# Nanobody mutations against a Mesorhizobium DUF982 domain-containing protein

Target, a DUF982 domain-containing protein: MPITVVLNGETEEIGRVADAMDFLQRWPVDRRGPLYRTALKACGAAIAAQMSEEEAIAAFAGFARLTRVVVANDAFGVPANPEQFHKPLEK

Starting nanobody, numbered sequentially along the chain: QVQLQESGGGLVQAGGSLRLSCAASGNISILSIMGWYRQAPGKEREFVASIFGKGLTDYADSVKGRFTISRDNAKNTVYLQMNSLKPEDTAVYYCAVIDLLRVGSGDGPDYWGQGTQVTVSS

Predicted structure:
Amino acid sequence: MPITVVLNGETEEIGRVADAMDFLQRWPVDRRGPLYRTALKACGAAIAAQMSEEEAIAAFAGFARLTRVVVANDAFGVPANPEQFHKPLEK
Amino acid sequence: QVQLQESGGGLVQAGGSLRLSCAASGNISILSIMGWYRQAPGKEREFVASIFGKGLTDYADSVKGRFTISRDNAKNTVYLQMNSLKPEDTAVYYCAVIDLLRVGSGDGPDYWGQGTQVTVSS
């Protein structure tokens, strides 16, 4: 499910990891904190097939929501219902 | 509702080691980032380390190579192994959780522990 974000007054849709990565590369250097880094690393891991695209998009969605770039929608595009893909904690 | 309880702080000589633990009560989604922040007197709270998913970790530059974050999902517990401690690491260390499914506002962790003091003497 794509996530609609806004940056500098312009909206765009983030549907794939490539879209998220492109958005992150345009994020201001002086605002690249832990949420940014986690989203970037998750997207990179998904590209390298070390993490699912759904998990990477969830990390991006969290970054986008908590940095307030998501267009007014509390149910933003976390991959499918997380409860449907939510595994018990490993072990 | 999540409640966090830190433990493992204390006084240690420079060069020593400590292991912090943070036990979480309540339901923590697999889509949560767990981590550690610290605050020295008169300074702002700063990021130390975080862990997401099956082990995607991140560290502040000042602690890379010395600190290791890990988690035991069966116990809902996150750990911070702190090696080669320096007097500059002296601070109150806070466990924090960011719930990626949370509805609401704010740009930072959704839940905080009460903190545990770490003091590194020279």

The site is largely helical. On the target, Pro34, Leu35, Met51, Ala58, Ala59 and Leu66 offer nonpolar surface, while Arg37, Lys41, Arg65 and Arg68 carry positive charge. All structures and effects described here are computed, and none was measured. Each trial mutates the baseline, the best design so far. Mutated residues belong to the binder and their contact partners to the target.

## Trial 1: Gly53→Arg, Leu100→Trp, Gly106→Pro

Leu100 in CDR3 rests on target Ala59 and Gly62, Gly106 grazes Leu66 and Arg68, and Gly53 in CDR2 has no consistent partner. Predicted binding is sharply reduced, and no reliable pose emerges. Tryptophan may crowd the helix, or the loops may need their flexible glycines.

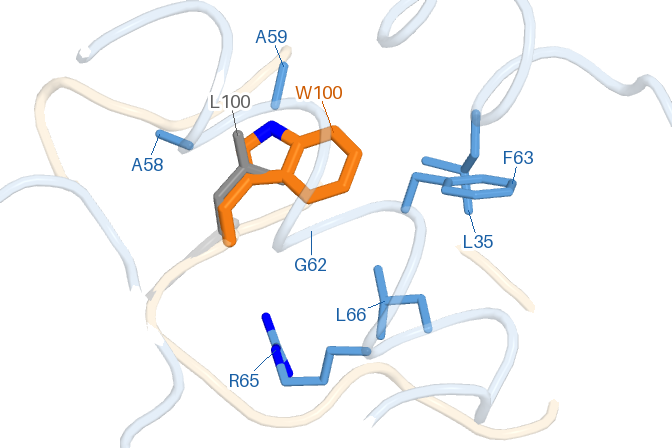
Leu100→Trp laid onto the baseline pose near target Ala59 and Gly62, with the old side chain gray, the new one orange and target residues blue. The close-ups each come from a single predicted structure, whose polar contacts are dashed; the text counts only contacts that most of the models share.

## Trial 2: Phe52→Val, Val103→Glu, Gly106→Leu

Phe52 in CDR2 covers target Thr38, Met51 and Ala59, while Val103 brushes Arg65 and Gly106 skims Leu66 and Arg68. The variant comes out far behind in the prediction, with its placement uncertain. Losing the broad ring is one possible cause among the three.

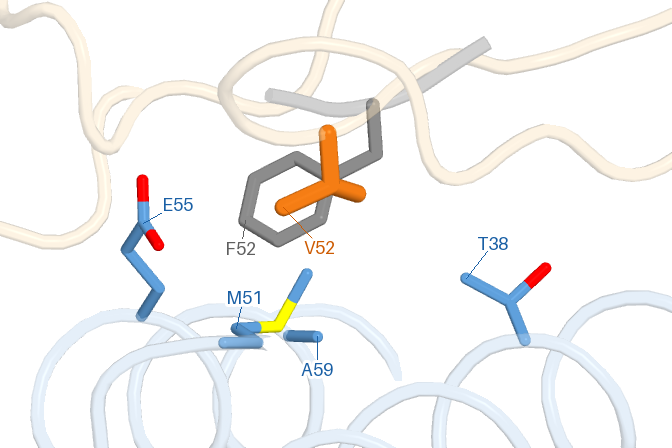
Phe52→Val with target Thr38, Met51, Glu55 and Ala59.

## Trial 3: Leu31→Asp, Ile33→Val, Gly53→Leu

In CDR1, Leu31 touches target Ala58 and Ile33 touches Thr38; Gly53 lacks a stable contact. Predicted binding is greatly reduced. No dependable pose results, perhaps because CDR1 gives up nonpolar surface, although Gly53→Leu could also be responsible.

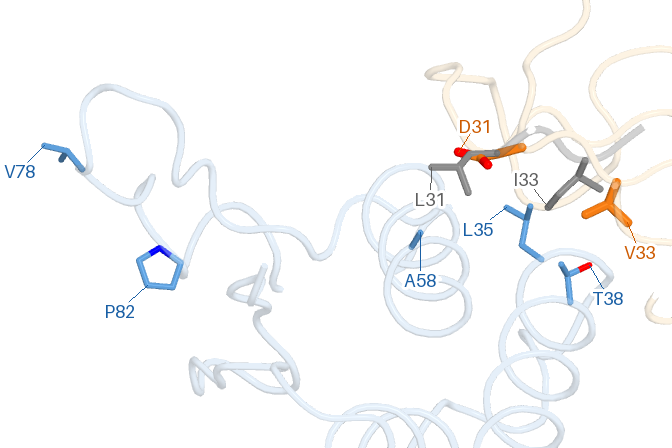
Leu31→Asp and Ile33→Val with target Thr38 and Ala58.

## Trial 4: Phe52→Ile

Phe52 lies across target Thr38, Met51 and Ala59. This single mutation puts the design far behind in the prediction and leaves its pose unresolved. Hydrophobicity alone seems insufficient: branched isoleucine probably cannot span the patch as the ring does.

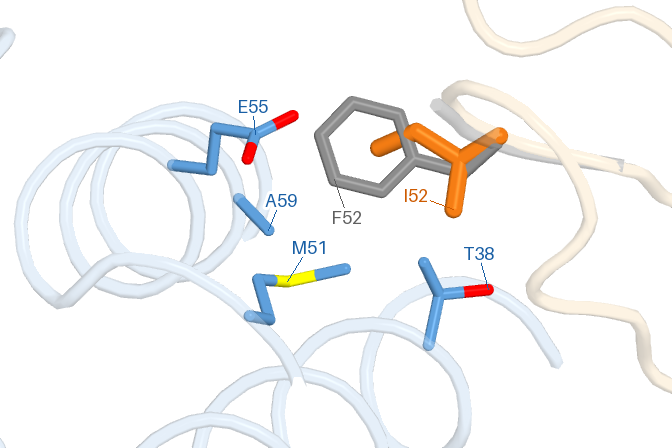
Phe52→Ile laid onto the baseline pose beside target Thr38, Met51 and Ala59.

## Trial 5: Leu56→His

Leu56 in CDR2 nestles against target Lys41, Ala42 and Met51. Predicted binding is severely reduced, with no credible pose. A polar ring probably suits this surface poorly, since even lysine offers a hydrocarbon stem for packing.

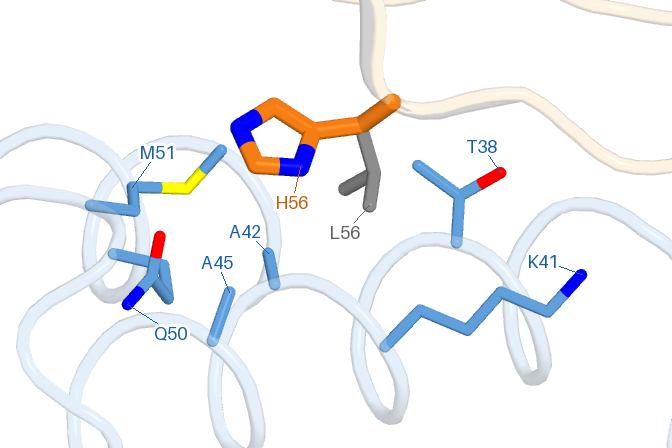
Leu56→His laid onto the baseline pose beside target Lys41, Ala42 and Met51.

## Trial 6: Leu100→Val

Leu100 sits against target Ala59 and Gly62. The variant comes out ahead in the prediction and becomes the baseline. The binder shifts: Val100 meets target Ala58, binder Phe52 gains Glu55, and binder Ile33 leaves Thr38. The benefit may come from this reseating more than from side-chain size itself.

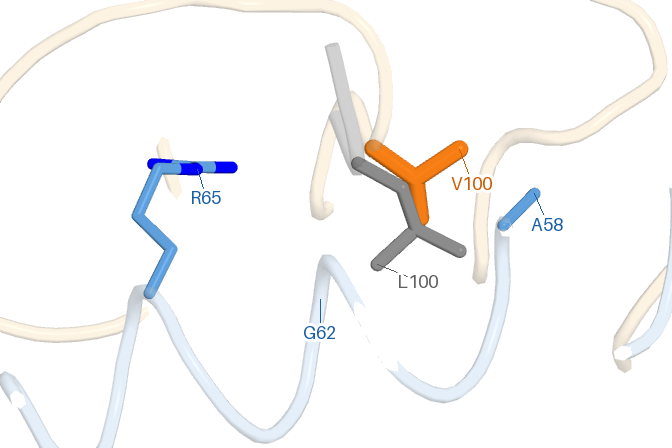
Leu100→Val with target Ala58, Gly62 and Arg65, the old binder laid onto the new pose.

## Trial 7: Ser50→Ile, Leu56→Ile

Ser50 in CDR2 only grazes target Thr38, while Leu56 contacts Lys41, Ala42 and Met51. Predicted binding is improved, and both mutations are kept. Ile50 reaches target Pro34, and Ile56 adds Thr38 to its partners as binder Phe52 releases it. Binder Asp58 also gains Pro34, and binder Arg102 and Gly104 gain contacts with Arg65. Fuller nonpolar packing plausibly helps, though neither mutation is tested alone.

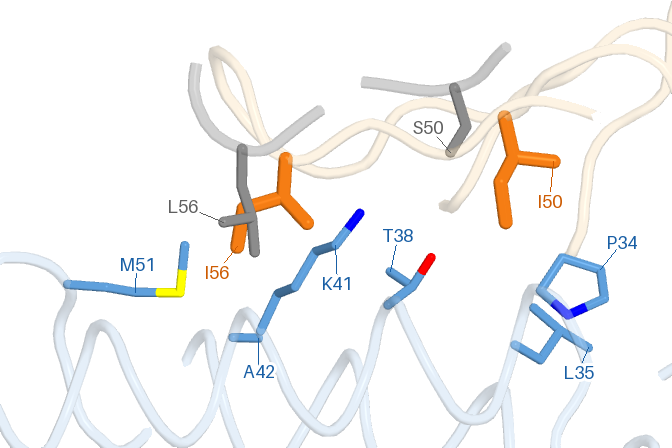
Ser50→Ile and Leu56→Ile with target Pro34, Thr38, Lys41, Ala42 and Met51.

## Trial 8: Ile33→Leu, Ile98→Asp, Arg102→Phe

Ile33 lightly touches target Leu35, Ala59 and Gly62. In CDR3, Ile98 covers Leu35 and Leu66, and Arg102 lies against Arg65, making a backbone hydrogen bond despite their like charges. In the prediction, the variant falls far behind.

In a shifted pose, Leu33 meets target Gly62, Asp98 trades Leu35 for a salt bridge with Arg65, and Phe102 disengages. Binder Ile50 loses Pro34, and binder Asp99 and Gly104 lose backbone hydrogen bonds to Arg65. The new ion pair apparently cannot repay these losses.

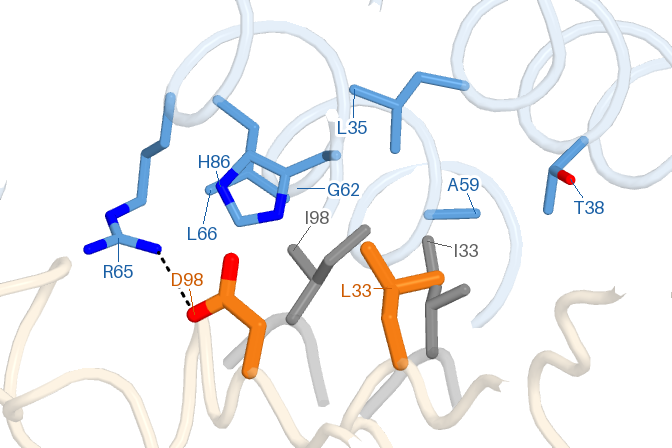
Ile98→Asp and Ile33→Leu with target Leu35, Gly62, Arg65 and Leu66.

## Trial 9: Phe52→Met, Arg102→Tyr, Pro109→Gly

Phe52 spans target Met51, Glu55, Ala58 and Ala59, Arg102 holds Arg65, and Pro109 skims Leu66 and Leu89. Predicted binding is reduced. The pose moves, Met52 loses target Met51, Tyr102 retains Arg65, and Gly109 grazes it. New contacts around target Leu89 seem not to offset weaker CDR3 anchoring, including the lost salt bridge from binder Asp110 to Arg65.

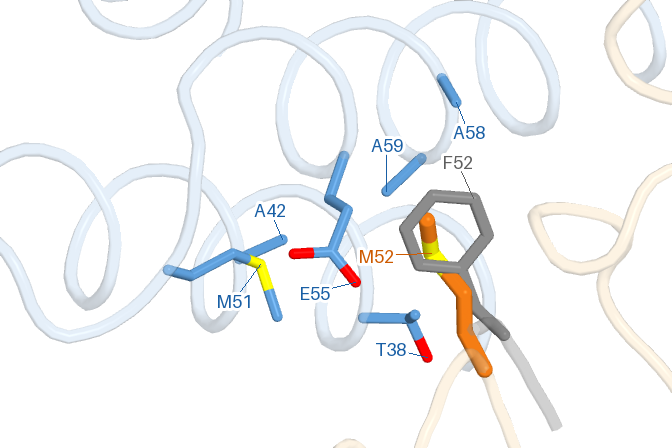
Phe52→Met with target Met51, Glu55, Ala58 and Ala59.

## Trial 10: Ile28→Leu, Val100→Leu, Arg102→Lys

Ile28 in CDR1 has no lasting contact, Val100 touches target Ala58, and Arg102 packs and hydrogen-bonds with Arg65. This combination comes out ahead in the prediction and is carried forward.

Leu28 remains unengaged, Leu100 covers target Ala58 and Ala59, and Lys102 keeps the backbone hydrogen bond without the close approach of like charges. Binder Phe52 regains Thr38, while binder Leu31, Gly104 and Ser105 lose contacts. Less repulsion or broader packing may contribute; leucine's return suggests that the preferred size at 100 depends on context.

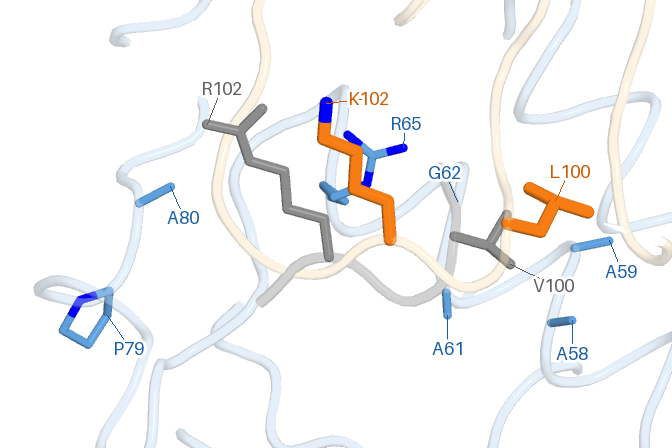
Val100→Leu and Arg102→Lys with target Ala58, Ala59 and Arg65.

## Trial 11: Gly104→Arg, Asp107→Glu

Gly104 brushes target Arg65, while Asp107 forms a salt bridge with Arg68 and a backbone hydrogen bond with Lys91. The pair comes out behind in the prediction. Glu107 keeps the salt bridge but loses Lys91, and Arg104 merely grazes Arg65. The missing bond or added positive charge may outweigh new packing on target Arg68 and Leu89.

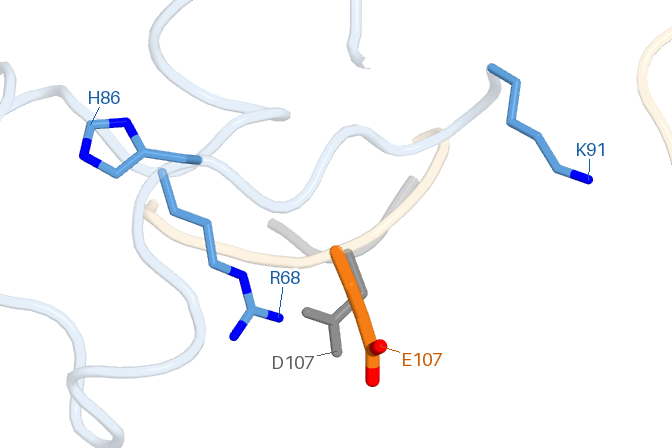
Asp107→Glu with target Arg68, His86 and Lys91.

## Trial 12: Ile98→Val, Gly106→Ser, Gly108→Arg

Ile98 rests on target Leu35 and Leu66, Gly106 skirts Arg65, Leu66, Arg68 and Lys91, and Gly108 grazes Leu66. Predicted binding is heavily reduced, and the binder cannot be placed reliably. Thinner packing, a stiffer loop or charge repulsion could each contribute.

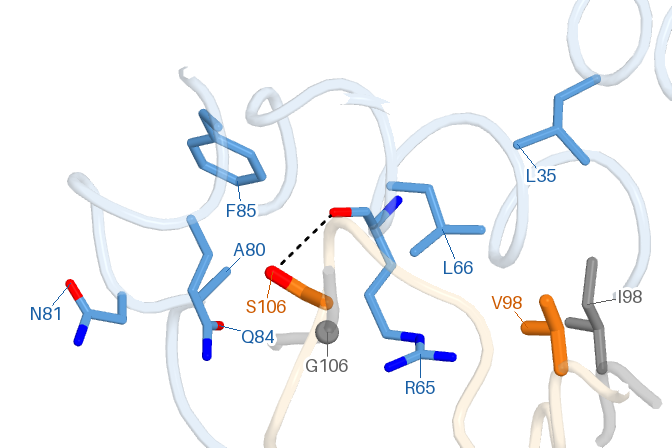
Gly106→Ser and Ile98→Val with target Leu35, Arg65 and Leu66.

## Trial 13: Asp58→Leu, Gly104→Ala

Binder Asp58 touches target Pro34 and forms salt bridges with Arg37 and Lys41; Gly104 lightly meets Arg65. The prediction places this variant far behind, without a settled pose. Leucine cannot form those salt bridges, a likely cost, though Gly104→Ala may share the blame.

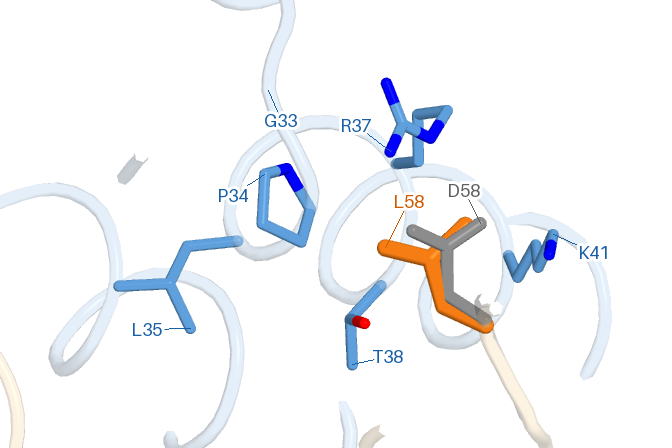
Asp58→Leu laid onto the baseline pose near target Pro34, Arg37 and Lys41.

## Trial 14: Asp58→Gln, Asp107→Asn

Asp58 pairs with target Arg37 and Lys41, and Asp107 with Arg68 and Lys91. With both replaced, predicted binding is drastically reduced and no trustworthy pose remains. Neutral amides can hydrogen-bond, but this basic surface probably needs negative charge at one or both positions.

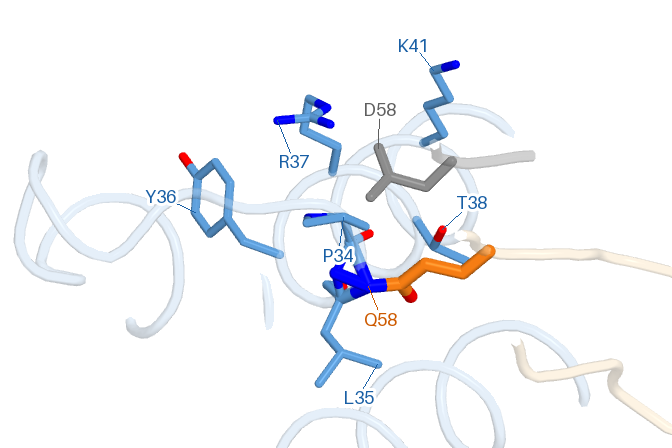
Asp58→Gln with target Pro34, Arg37 and Lys41.

## Trial 15: Leu31→Tyr

Leu31 now only brushes target Glu55 and Ala58. The mutant comes out far behind in the prediction. Yet Tyr31 hydrogen-bonds to target Glu54 and lies against Glu54, Glu55 and Ala58, so the contacts do not explain the decline.

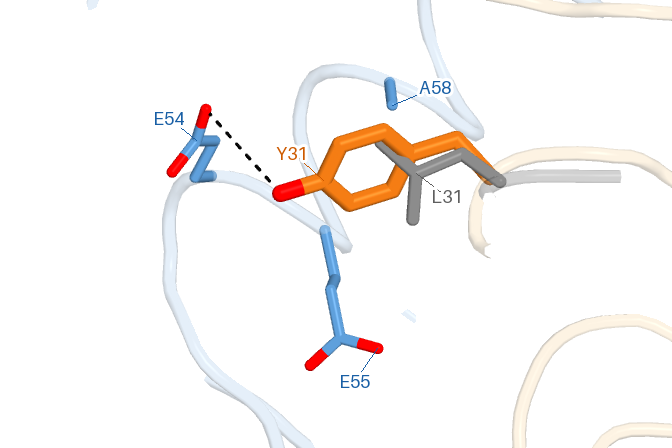
Leu31→Tyr with target Glu54, Glu55 and Ala58.

## Trial 16: Gly104→Asp

Gly104 makes glancing contact with target Arg65. Predicted binding is reduced by a wide margin. Asp104 gains a backbone hydrogen bond to Arg65 and binder Tyr37 reaches Leu89, but binder Phe52 loses Glu55. These changes hardly account for the drop; the loop may depend on glycine's backbone freedom.

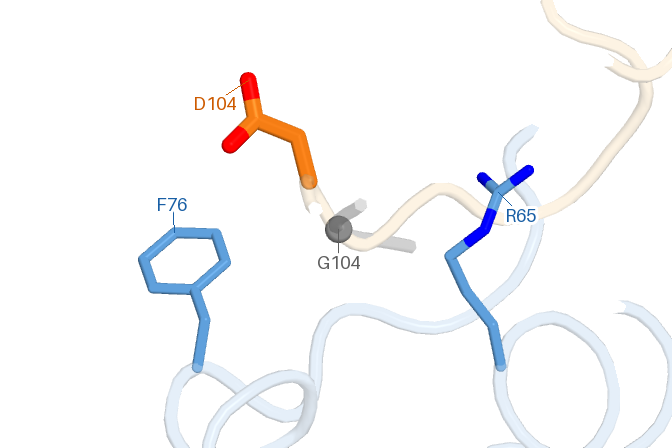
Gly104→Asp with target Arg65 and Phe76.

## The best design

Trial 10 gives the best design overall: QVQLQESGGGLVQAGGSLRLSCAASGNLSILSIMGWYRQAPGKEREFVAIIFGKGITDYADSVKGRFTISRDNAKNTVYLQMNSLKPEDTAVYYCAVIDLLKVGSGDGPDYWGQGTQVTVSS

It carries Ile28→Leu, Ser50→Ile, Leu56→Ile and Arg102→Lys, with position 100 back at leucine. It comes out far ahead of the start in the prediction, and its modelled interface is moderately confident.

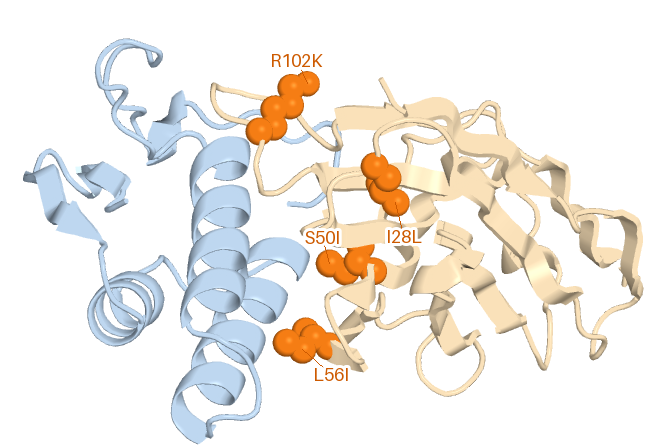
The final complex, target pale blue and binder pale orange, with side chains that differ from the start as orange spheres.

## What the predictions favor

The predictions favor nonpolar packing along the target's helices. In the binder, aromatic Phe52 spans target Thr38, Ala42, Met51, Glu55 and Ala59, and aliphatic Ile56 meets Lys41, Ala42 and Met51. Binder Phe47 and Ile50 cover target Pro34, Ile98 covers Leu35 and Leu66, and leucine or valine at 100 rests on Ala58. Framework Arg45 and Trp112 add packing on target Leu89.

Around this core, the models favor acidic binder residues: Asp58 for target Arg37 and Lys41, Asp107 for Arg68, and Asp110 for Arg65. Binder Thr57 adds a backbone hydrogen bond to Lys41, as Asp99 and Lys102 do to Arg65.

The predictions discourage isoleucine at binder position 52, histidine at 56, tyrosine at 31 and aspartate at 104. Neutralizing Asp58 or replacing glycines 53, 106 and 108 also looks risky, although that evidence comes only from combined mutations. An added contact does not by itself improve predicted binding.